A lone phenylalanine lay among the methionines, leucines and charged side chains of the binding site on the target, a restriction endonuclease type IV Mrr domain-containing protein. The binder was a nanobody of 113 residues. All structures and outcomes described here came from computational prediction, and no affinity was measured.

Target sequence: MTGYEFEHFLKTLFGKMGYRVEHTKLSGDQGADLIISKLGEKIVVQAKRQSAKINNKAIQQAVAAVKHYGADRGMVVTNSQFTRSAVELANSNNIELLNRSELQKLIGKYF

Starting nanobody: QVQLQESGGGLVQAGGSLRLSCAASGNINSRNTMGWYRQAPGKEREFVAAIIYKGNAEYADSVKGRFTISRDNAKNTVYLQMNSLKPEDTAVYYCASEFLPYWGQGTQVTVSS

Structure prediction before any mutation:
């Protein structure tokens, strides 16, 4: 599955969850791949498809994207795992994380 | 493991009131949108109410003016105050947290005529 295929899949998933979904201008532009919204809340989403664990750089990118797009929250979604430092940084910066296992379970809930 | 625990259901006469609670435990993001859904026998699960972290709420048309959703962000708890209950409100009520990958056990609400 390519990075574009992963983002398209996430767009479908978030749509099933009731979100309006927009792609950013370019994938990863300003630290966000998607912008999702519902009930007047805006969330910037960074999609990471890779074998290596996601480190704190991805979290830093998501934090910056929240400010850039004027969003309420940020999110990083991966088909891999997060390092401990990434989890700690996300918790302190109010960034939602979805790893491989959580994403698979969420898919099961909505598909 | 993250768990959602619904409580406060029961048997009540039409016109009565109940207050449902949903406590979240484990590593749940307290900023997630929280909501209530319900499922009557032989029917599909339907949306009842949702509340974002900031306090904005949305309701199904069938419960507007009778139900009030609220949240205590410090306790990671969401509430559903149900007034002027009708027999058609009889259902299992489920709490949901956004991005949590499962439905809870639910709490039974039975409204007798």

Residues were numbered sequentially along each chain, without an antibody numbering scheme. In the starting model, CDR1 met target Arg73, Asn94 and Glu96, and CDR2 met target Leu39 and Asp72. CDR3 placed its Phe99 against a largely hydrophobic target patch that included Phe14, Met17 and Met75. Each mutant was made from and compared with the best design so far, termed the reference.

## Mutant 1: S97N and L100T

In silico, the affinity of the S97N/L100T mutant improved over the starting design. In CDR3, Ser97 had only grazed target Lys109, whereas Asn97 formed a backbone hydrogen bond with it, and Thr100 kept the one made by Leu100. New hydrogen bonds also joined binder Asn32 to target Glu96 and the binder's Glu98 backbone to target Tyr110. These polar contacts may explain the gain, and both mutations were carried forward.

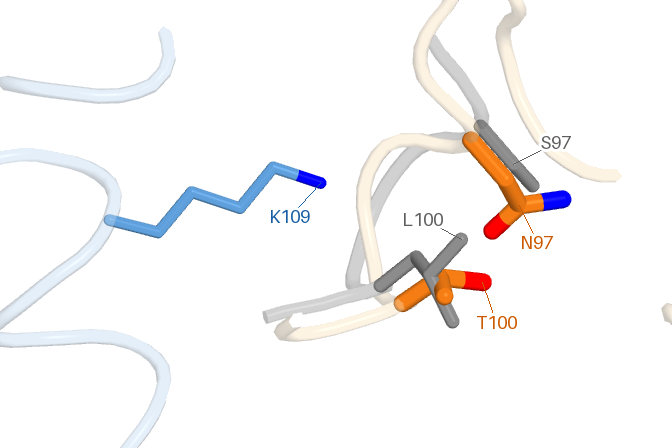
S97N and L100T beside target Lys109, with old side chains in gray, new ones in orange and the target in blue. The close-ups each come from a single predicted structure, whose polar contacts are dashed; the text counts only contacts that most of the models share.

## Mutant 2: E98Y and P101I

Together, E98Y and P101I were expected to weaken binding. Glu98 of CDR3 had made hydrogen bonds to target Tyr19 and Tyr110 and a salt bridge with Arg73, but tyrosine merely brushed the surface. Ile101 extended the proline's packing on target Lys105 to Glu102 and Leu106, while binder Asn29, Asn32 and Asn97 lost hydrogen bonds. Either mutation could have been responsible.

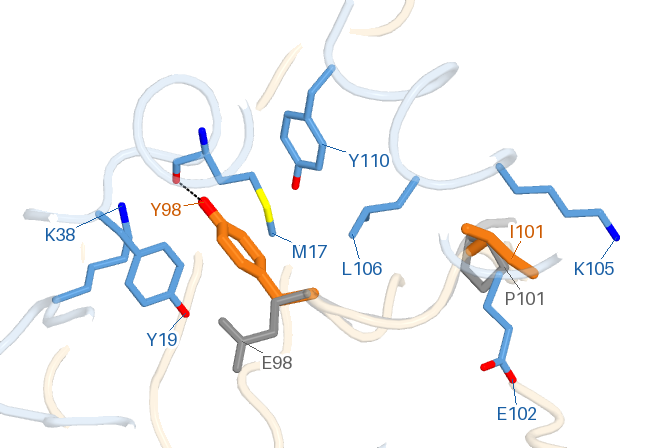
E98Y and P101I with target Met17, Tyr19, Lys38, Glu102, Lys105, Leu106 and Tyr110.

## Mutant 3: E58R and P101Y

E58R with P101Y greatly weakened predicted binding. In the reference, Glu58 of CDR2 rested on target Leu39 and Pro101 of CDR3 on target Lys105. The mutant could not be placed reliably, so its contacts offered no way to separate the charge reversal from the added bulk.

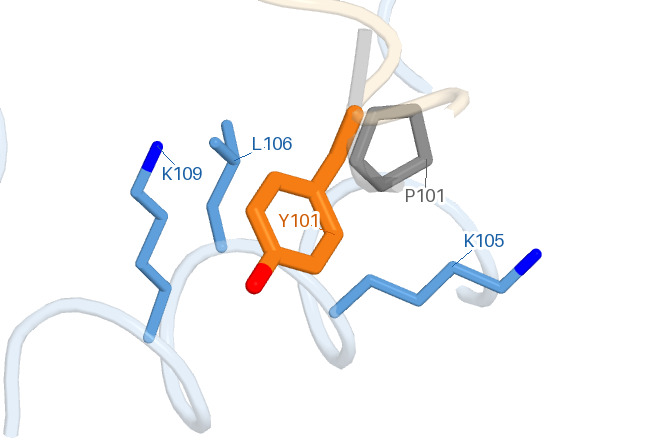
P101Y with target Lys105, Leu106 and Lys109.

## Mutant 4: F99L and P101Q

When the F99L/P101Q mutant was compared with the reference, its modelled binding was judged worse. Binder Phe99 had contacted target Phe14, Met17, Met75, Glu96 and Leu98, of which leucine reached only Met75 and Glu96. Binder Gln101 lay against target Leu106 and hydrogen-bonded to Lys109. Poorer filling of the hydrophobic patch was a plausible cause, although removing the proline may also have mattered.

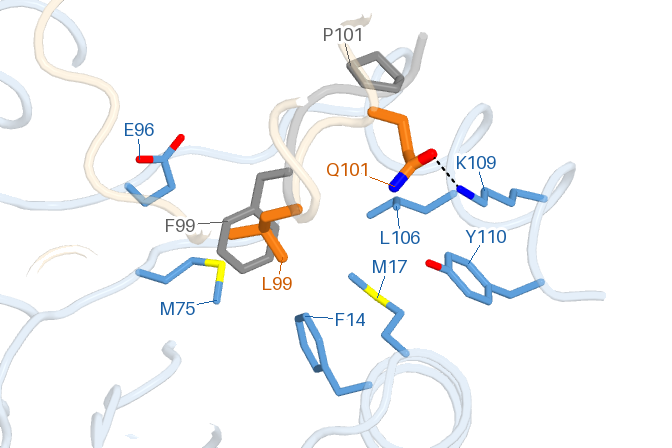
F99L and P101Q with target Phe14, Met17, Met75, Glu96, Leu106 and Lys109.

## Mutant 5: F99L and T100E

With F99L and T100E, computed affinity for the target worsened. Binder Leu99 touched only target Glu96 and Leu106, while binder Glu100 preserved the backbone hydrogen bond to target Lys109. Both leucine mutants had thus lost target Phe14 and Met17, suggesting that a broad aromatic ring suited this patch, though neither isolated F99L.

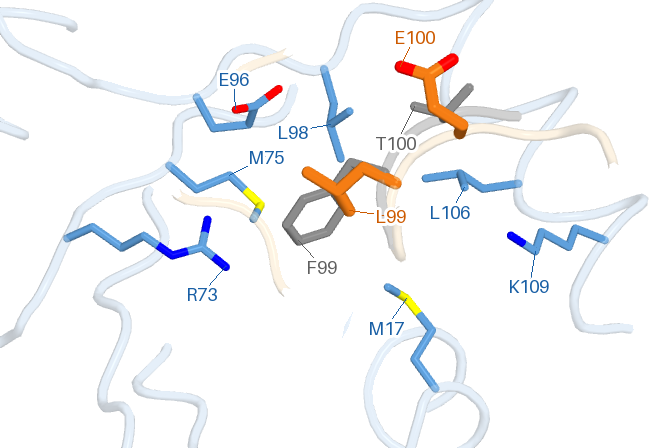
F99L and T100E with target Met17, Met75, Glu96, Leu98, Leu106 and Lys109.

## Mutant 6: N56I and F99T

The binder bearing N56I and F99T fell far short of the reference in the predictions. Isoleucine removed the amide of CDR2 Asn56, which had bonded to the backbone of target Leu39, and threonine replaced the CDR3 ring with a small polar group. Either loss could have been costly, but no dependable model of the complex emerged.

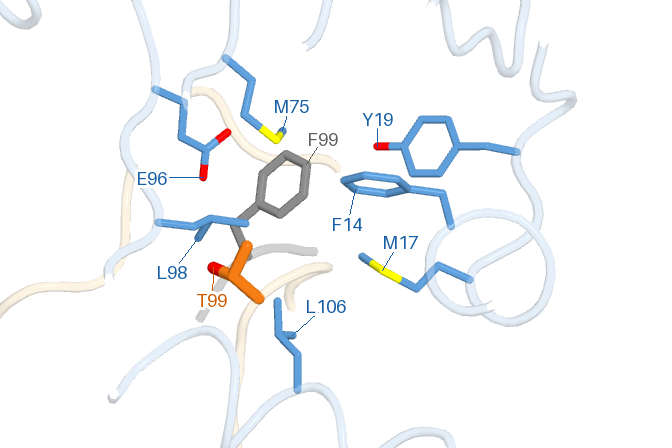
F99T with target Phe14, Met17, Tyr19, Met75, Glu96 and Leu98.

## Mutant 7: I52V and E98K

In silico, the affinity of the I52V/E98K mutant rose far above that of the reference. Val52 in CDR2 kept the isoleucine's contact with target Leu39 and added Glu41. Lys98 in CDR3 gave up the glutamate's bonds to target Tyr19, Arg73 and Tyr110 and sat near the like charge of target Lys38, so its own contacts did not explain the gain.

Elsewhere, binder Thr33 gained a hydrogen bond to target Arg73 and binder Asn56 settled against target Leu39, while binder Asn29, Asn32 and Asn97 lost hydrogen bonds. The nanobody may have shifted into a better overall fit. Both mutations entered the reference.

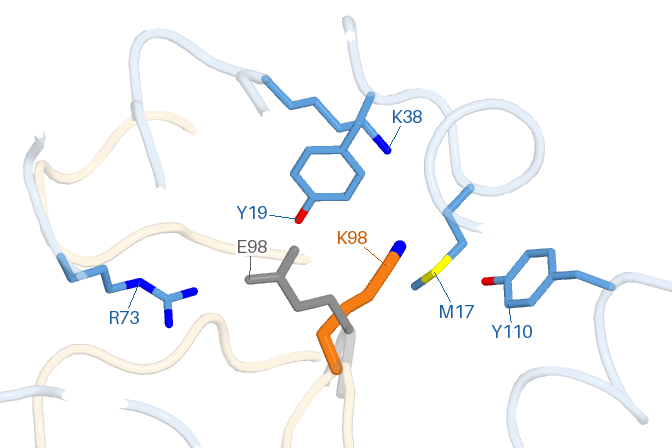
E98K with target Met17, Tyr19, Lys38, Arg73 and Tyr110.

## Mutant 8: R31S and N32S

R31S and N32S were expected to weaken binding severely. In CDR1, Ser31 retained the backbone hydrogen bond to target Arg73 but lost the arginine's packing against Asn94. Binder Ser32 hydrogen-bonded to target Glu96, where asparagine had packed. The two short side chains probably covered too little of this surface.

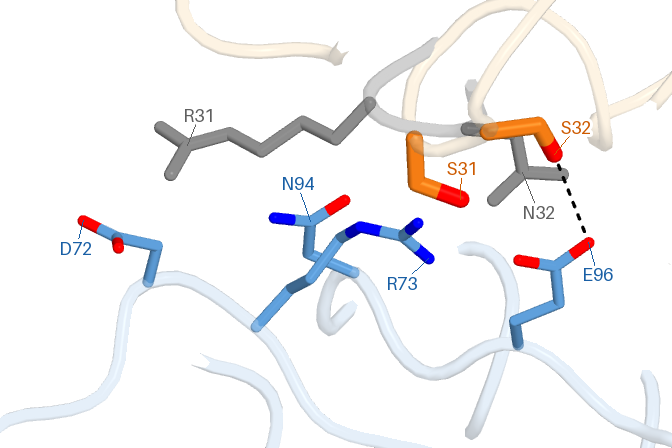
R31S and N32S with target Asp72, Arg73, Asn94 and Glu96.

## Mutant 9: N29L and N32L

N29L with N32L sharply reduced predicted binding. Asn29 of CDR1 had lain against target Asn94 and bonded to the Ile95 backbone, whereas leucine found no lasting partner. Binder Leu32 packed against target Glu96 as asparagine had. The contacts pointed to the missing amide at position 29, although that mutation was not tested alone.

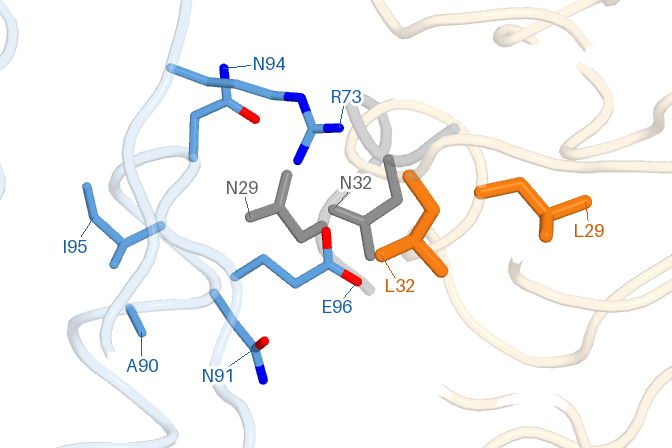
N29L and N32L with target Arg73, Asn91, Asn94, Ile95 and Glu96.

## Mutant 10: N56F and K98R

Set against the reference, the N56F/K98R mutant was judged worse in computed binding. Binder Phe56 still touched target Leu39, but its ring could not reproduce the asparagine's hydrogen bond to that backbone. Binder Arg98, like lysine, remained near target Lys38, leaving the lost CDR2 bond as the more visible explanation.

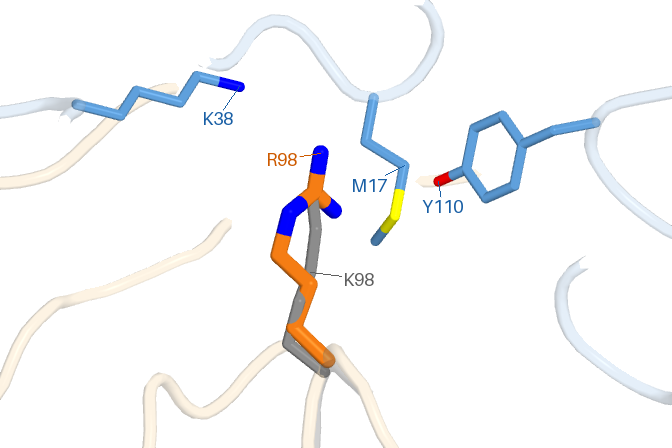
K98R with target Met17, Lys38 and Tyr110.

## Mutant 11: T100K

With T100K, predicted affinity for the target improved. Thr100 of CDR3 had by now come to rest on target Leu98 and Glu102. Lysine lay along target Glu96 and Glu102, hydrogen-bonded to the Leu97 backbone and formed a salt bridge with Glu102. Binder Pro101 also gained packing against target Glu102 and Lys105. A long, positive side chain appeared to suit this acidic stretch, and T100K was retained.

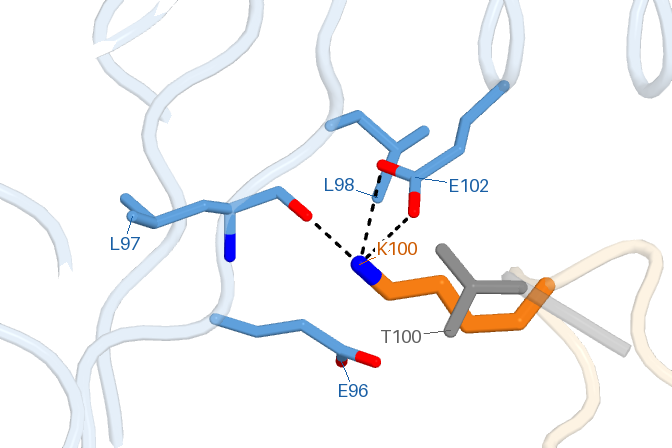
T100K with target Glu96, Leu97, Leu98 and Glu102.

## Mutant 12: R31S

The binder bearing R31S was predicted to underperform the reference. Its backbone hydrogen bond to target Arg73 survived, but serine lost the arginine's bond to the target's Asp72 backbone and its packing against Asn94. Binder Thr33 also lost its bond to target Glu41. This single mutation suggested that the reach of arginine helped secure CDR1.

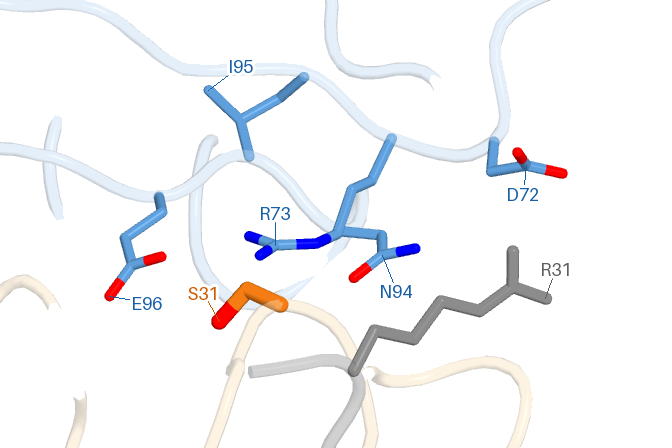
R31S with target Asp72, Arg73, Asn94, Ile95 and Glu96.

## Mutant 13: P101L

In silico, the affinity of the P101L mutant declined steeply relative to the reference. Leucine kept the proline's contacts with target Glu102 and Lys105 and added Leu106. However, binder Arg31 lost its hydrogen bonds to target Asp72 and Arg73, as did binder Thr33 to target Glu41. Because proline restricts the backbone, it may have held CDR3 in a shape compatible with these CDR1 contacts.

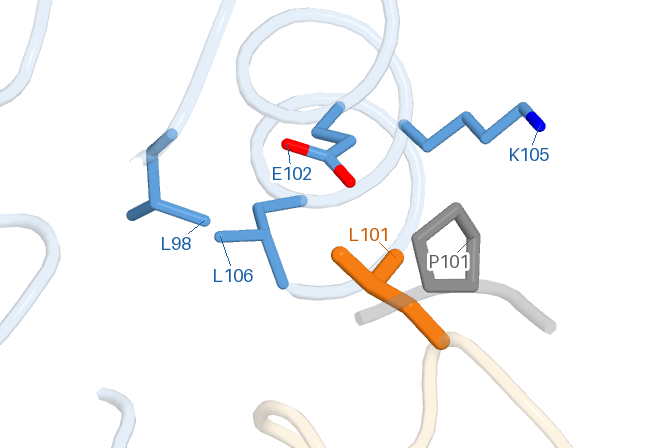
P101L with target Leu98, Glu102, Lys105 and Leu106.

## Mutant 14: N56F

N56F alone was expected to weaken binding greatly. Once again, packing against target Leu39 persisted while the hydrogen bond to its backbone disappeared. In CDR3, Lys100 lost its salt bridge and Pro101 its packing. The small amide of binder Asn56 probably helped position the nanobody in a way that a bulky ring could not.

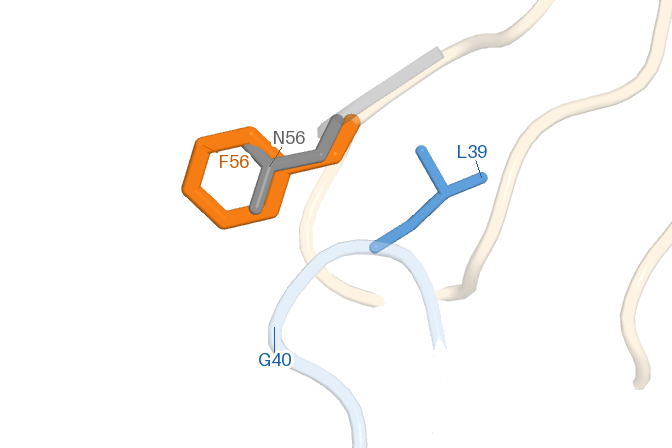
N56F with target Leu39 and Gly40.

## Mutant 15: R31S and N32S with Lys100

R31S and N32S, now made in the reference carrying Lys100, weakened modelled binding. The serines hydrogen-bonded to target Asn94 and Glu96, respectively, and binder Asn32 had offered only marginal contact before. These additions apparently failed to offset losing the arginine's bond to the target's Asp72 backbone and its packing against Asn94.

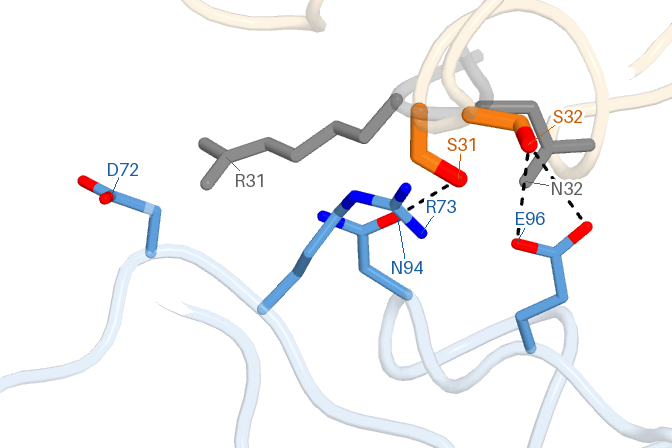
R31S and N32S beside target Asp72, Arg73, Asn94 and Glu96.

## Mutant 16: K98E

Compared with the reference, the K98E reversion was judged far worse in predicted binding. Lysine had leaned on target Met17. Glutamate regained hydrogen bonds to target Tyr19 and Tyr110 and formed a salt bridge with Lys38, so the local contacts looked favorable. Yet binder Arg31 lost its bonds to target Asp72 and Arg73, and binder Thr33 its bond to target Glu41. Glutamate may have drawn the nanobody into a poorer orientation. The result supported a contribution from Lys98 separate from I52V.

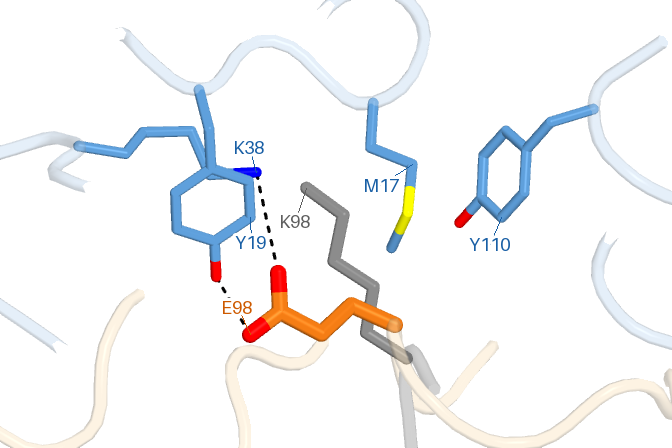
K98E with target Met17, Tyr19, Lys38 and Tyr110.

## Mutant 17: T33R

With T33R, computed affinity for the target dropped sharply. Thr33 of CDR1 had hydrogen-bonded to both target Glu41 and Arg73. A long cation might have crowded this spot or repelled target Arg73, but the mutant's placement was too uncertain to tell.

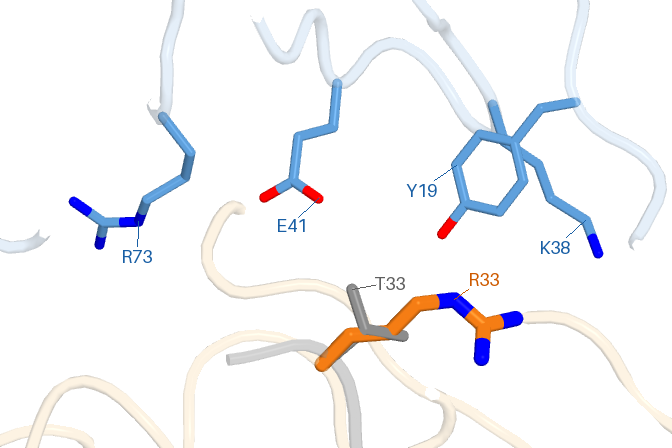
T33R with target Tyr19, Lys38, Glu41 and Arg73.

## Mutant 18: N32S and P101L

The binder bearing N32S and P101L was predicted to perform far below the reference. Its Ser32, like asparagine, only skimmed target Arg73 and Glu96, and its Leu101 again added contact with target Leu106. Meanwhile, binder Arg31, Thr33 and Glu58 lost polar links to target Asp72, Glu41 and Lys38, respectively. The resemblance to P101L alone implicated the loss of proline.

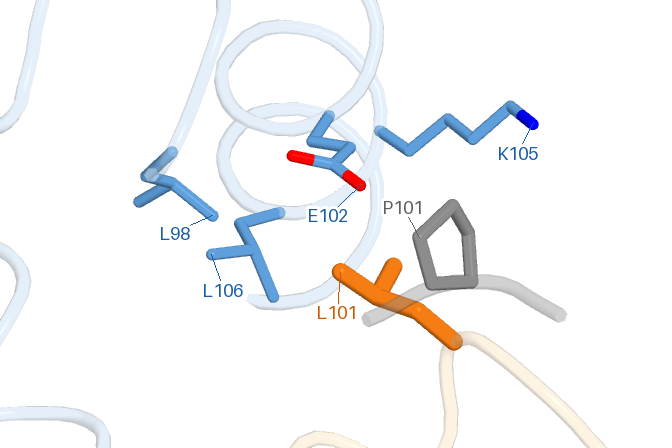
P101L beside target Leu98, Glu102, Lys105 and Leu106.

## The final design and the preferences of the site

The best design was mutant 11, which differed from the start by I52V, S97N, E98K and L100K, the last by way of threonine. Its predicted binding was far better than that of the starting nanobody, and its interface was modelled with confidence.

Final nanobody: QVQLQESGGGLVQAGGSLRLSCAASGNINSRNTMGWYRQAPGKEREFVAAIVYKGNAEYADSVKGRFTISRDNAKNTVYLQMNSLKPEDTAVYYCANKFKPYWGQGTQVTVSS

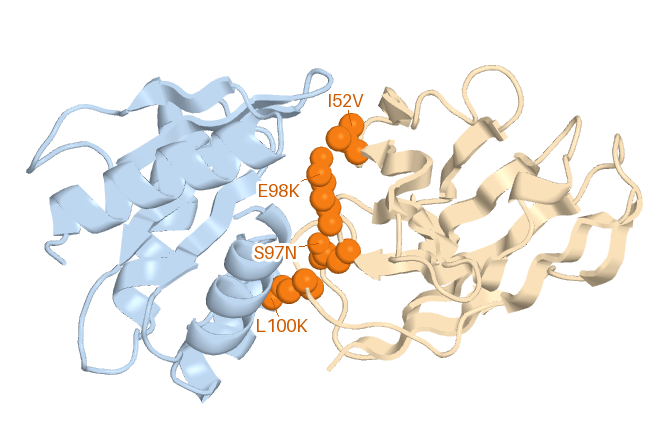
The whole final complex, with the target in pale blue, the binder in pale orange and the side chains changed from the start as orange spheres.

In CDR3, the predictions favored an aromatic Phe99 against target Phe14, Met17, Tyr19 and Met75, although its replacements were only examined in double mutants. They preferred lysine on either side, with Lys98 by target Met17 and Lys100 paired with target Glu102, followed by a rigid Pro101 against the target helix. Binder Asn97, finally bonded to target Glu96, and binder Val52, against target Leu39 and Glu41, were never assessed alone.

In the other loops, the predictions favored polar side chains of suitable length: a long Arg31 reaching target Asp72 and Asn94, a small Thr33 bridging target Glu41 and Arg73, an Asn56 amide on the backbone of target Leu39, and probably Asn29 beside target Asn94. They disfavored serine at binder position 31, arginine at 33, phenylalanine at 56, glutamate at 98, smaller side chains at 99 and replacement of Pro101. Extra local contacts in CDR3 brought no predicted benefit when the hydrogen bonds of binder Arg31 and Thr33 were disrupted along with them.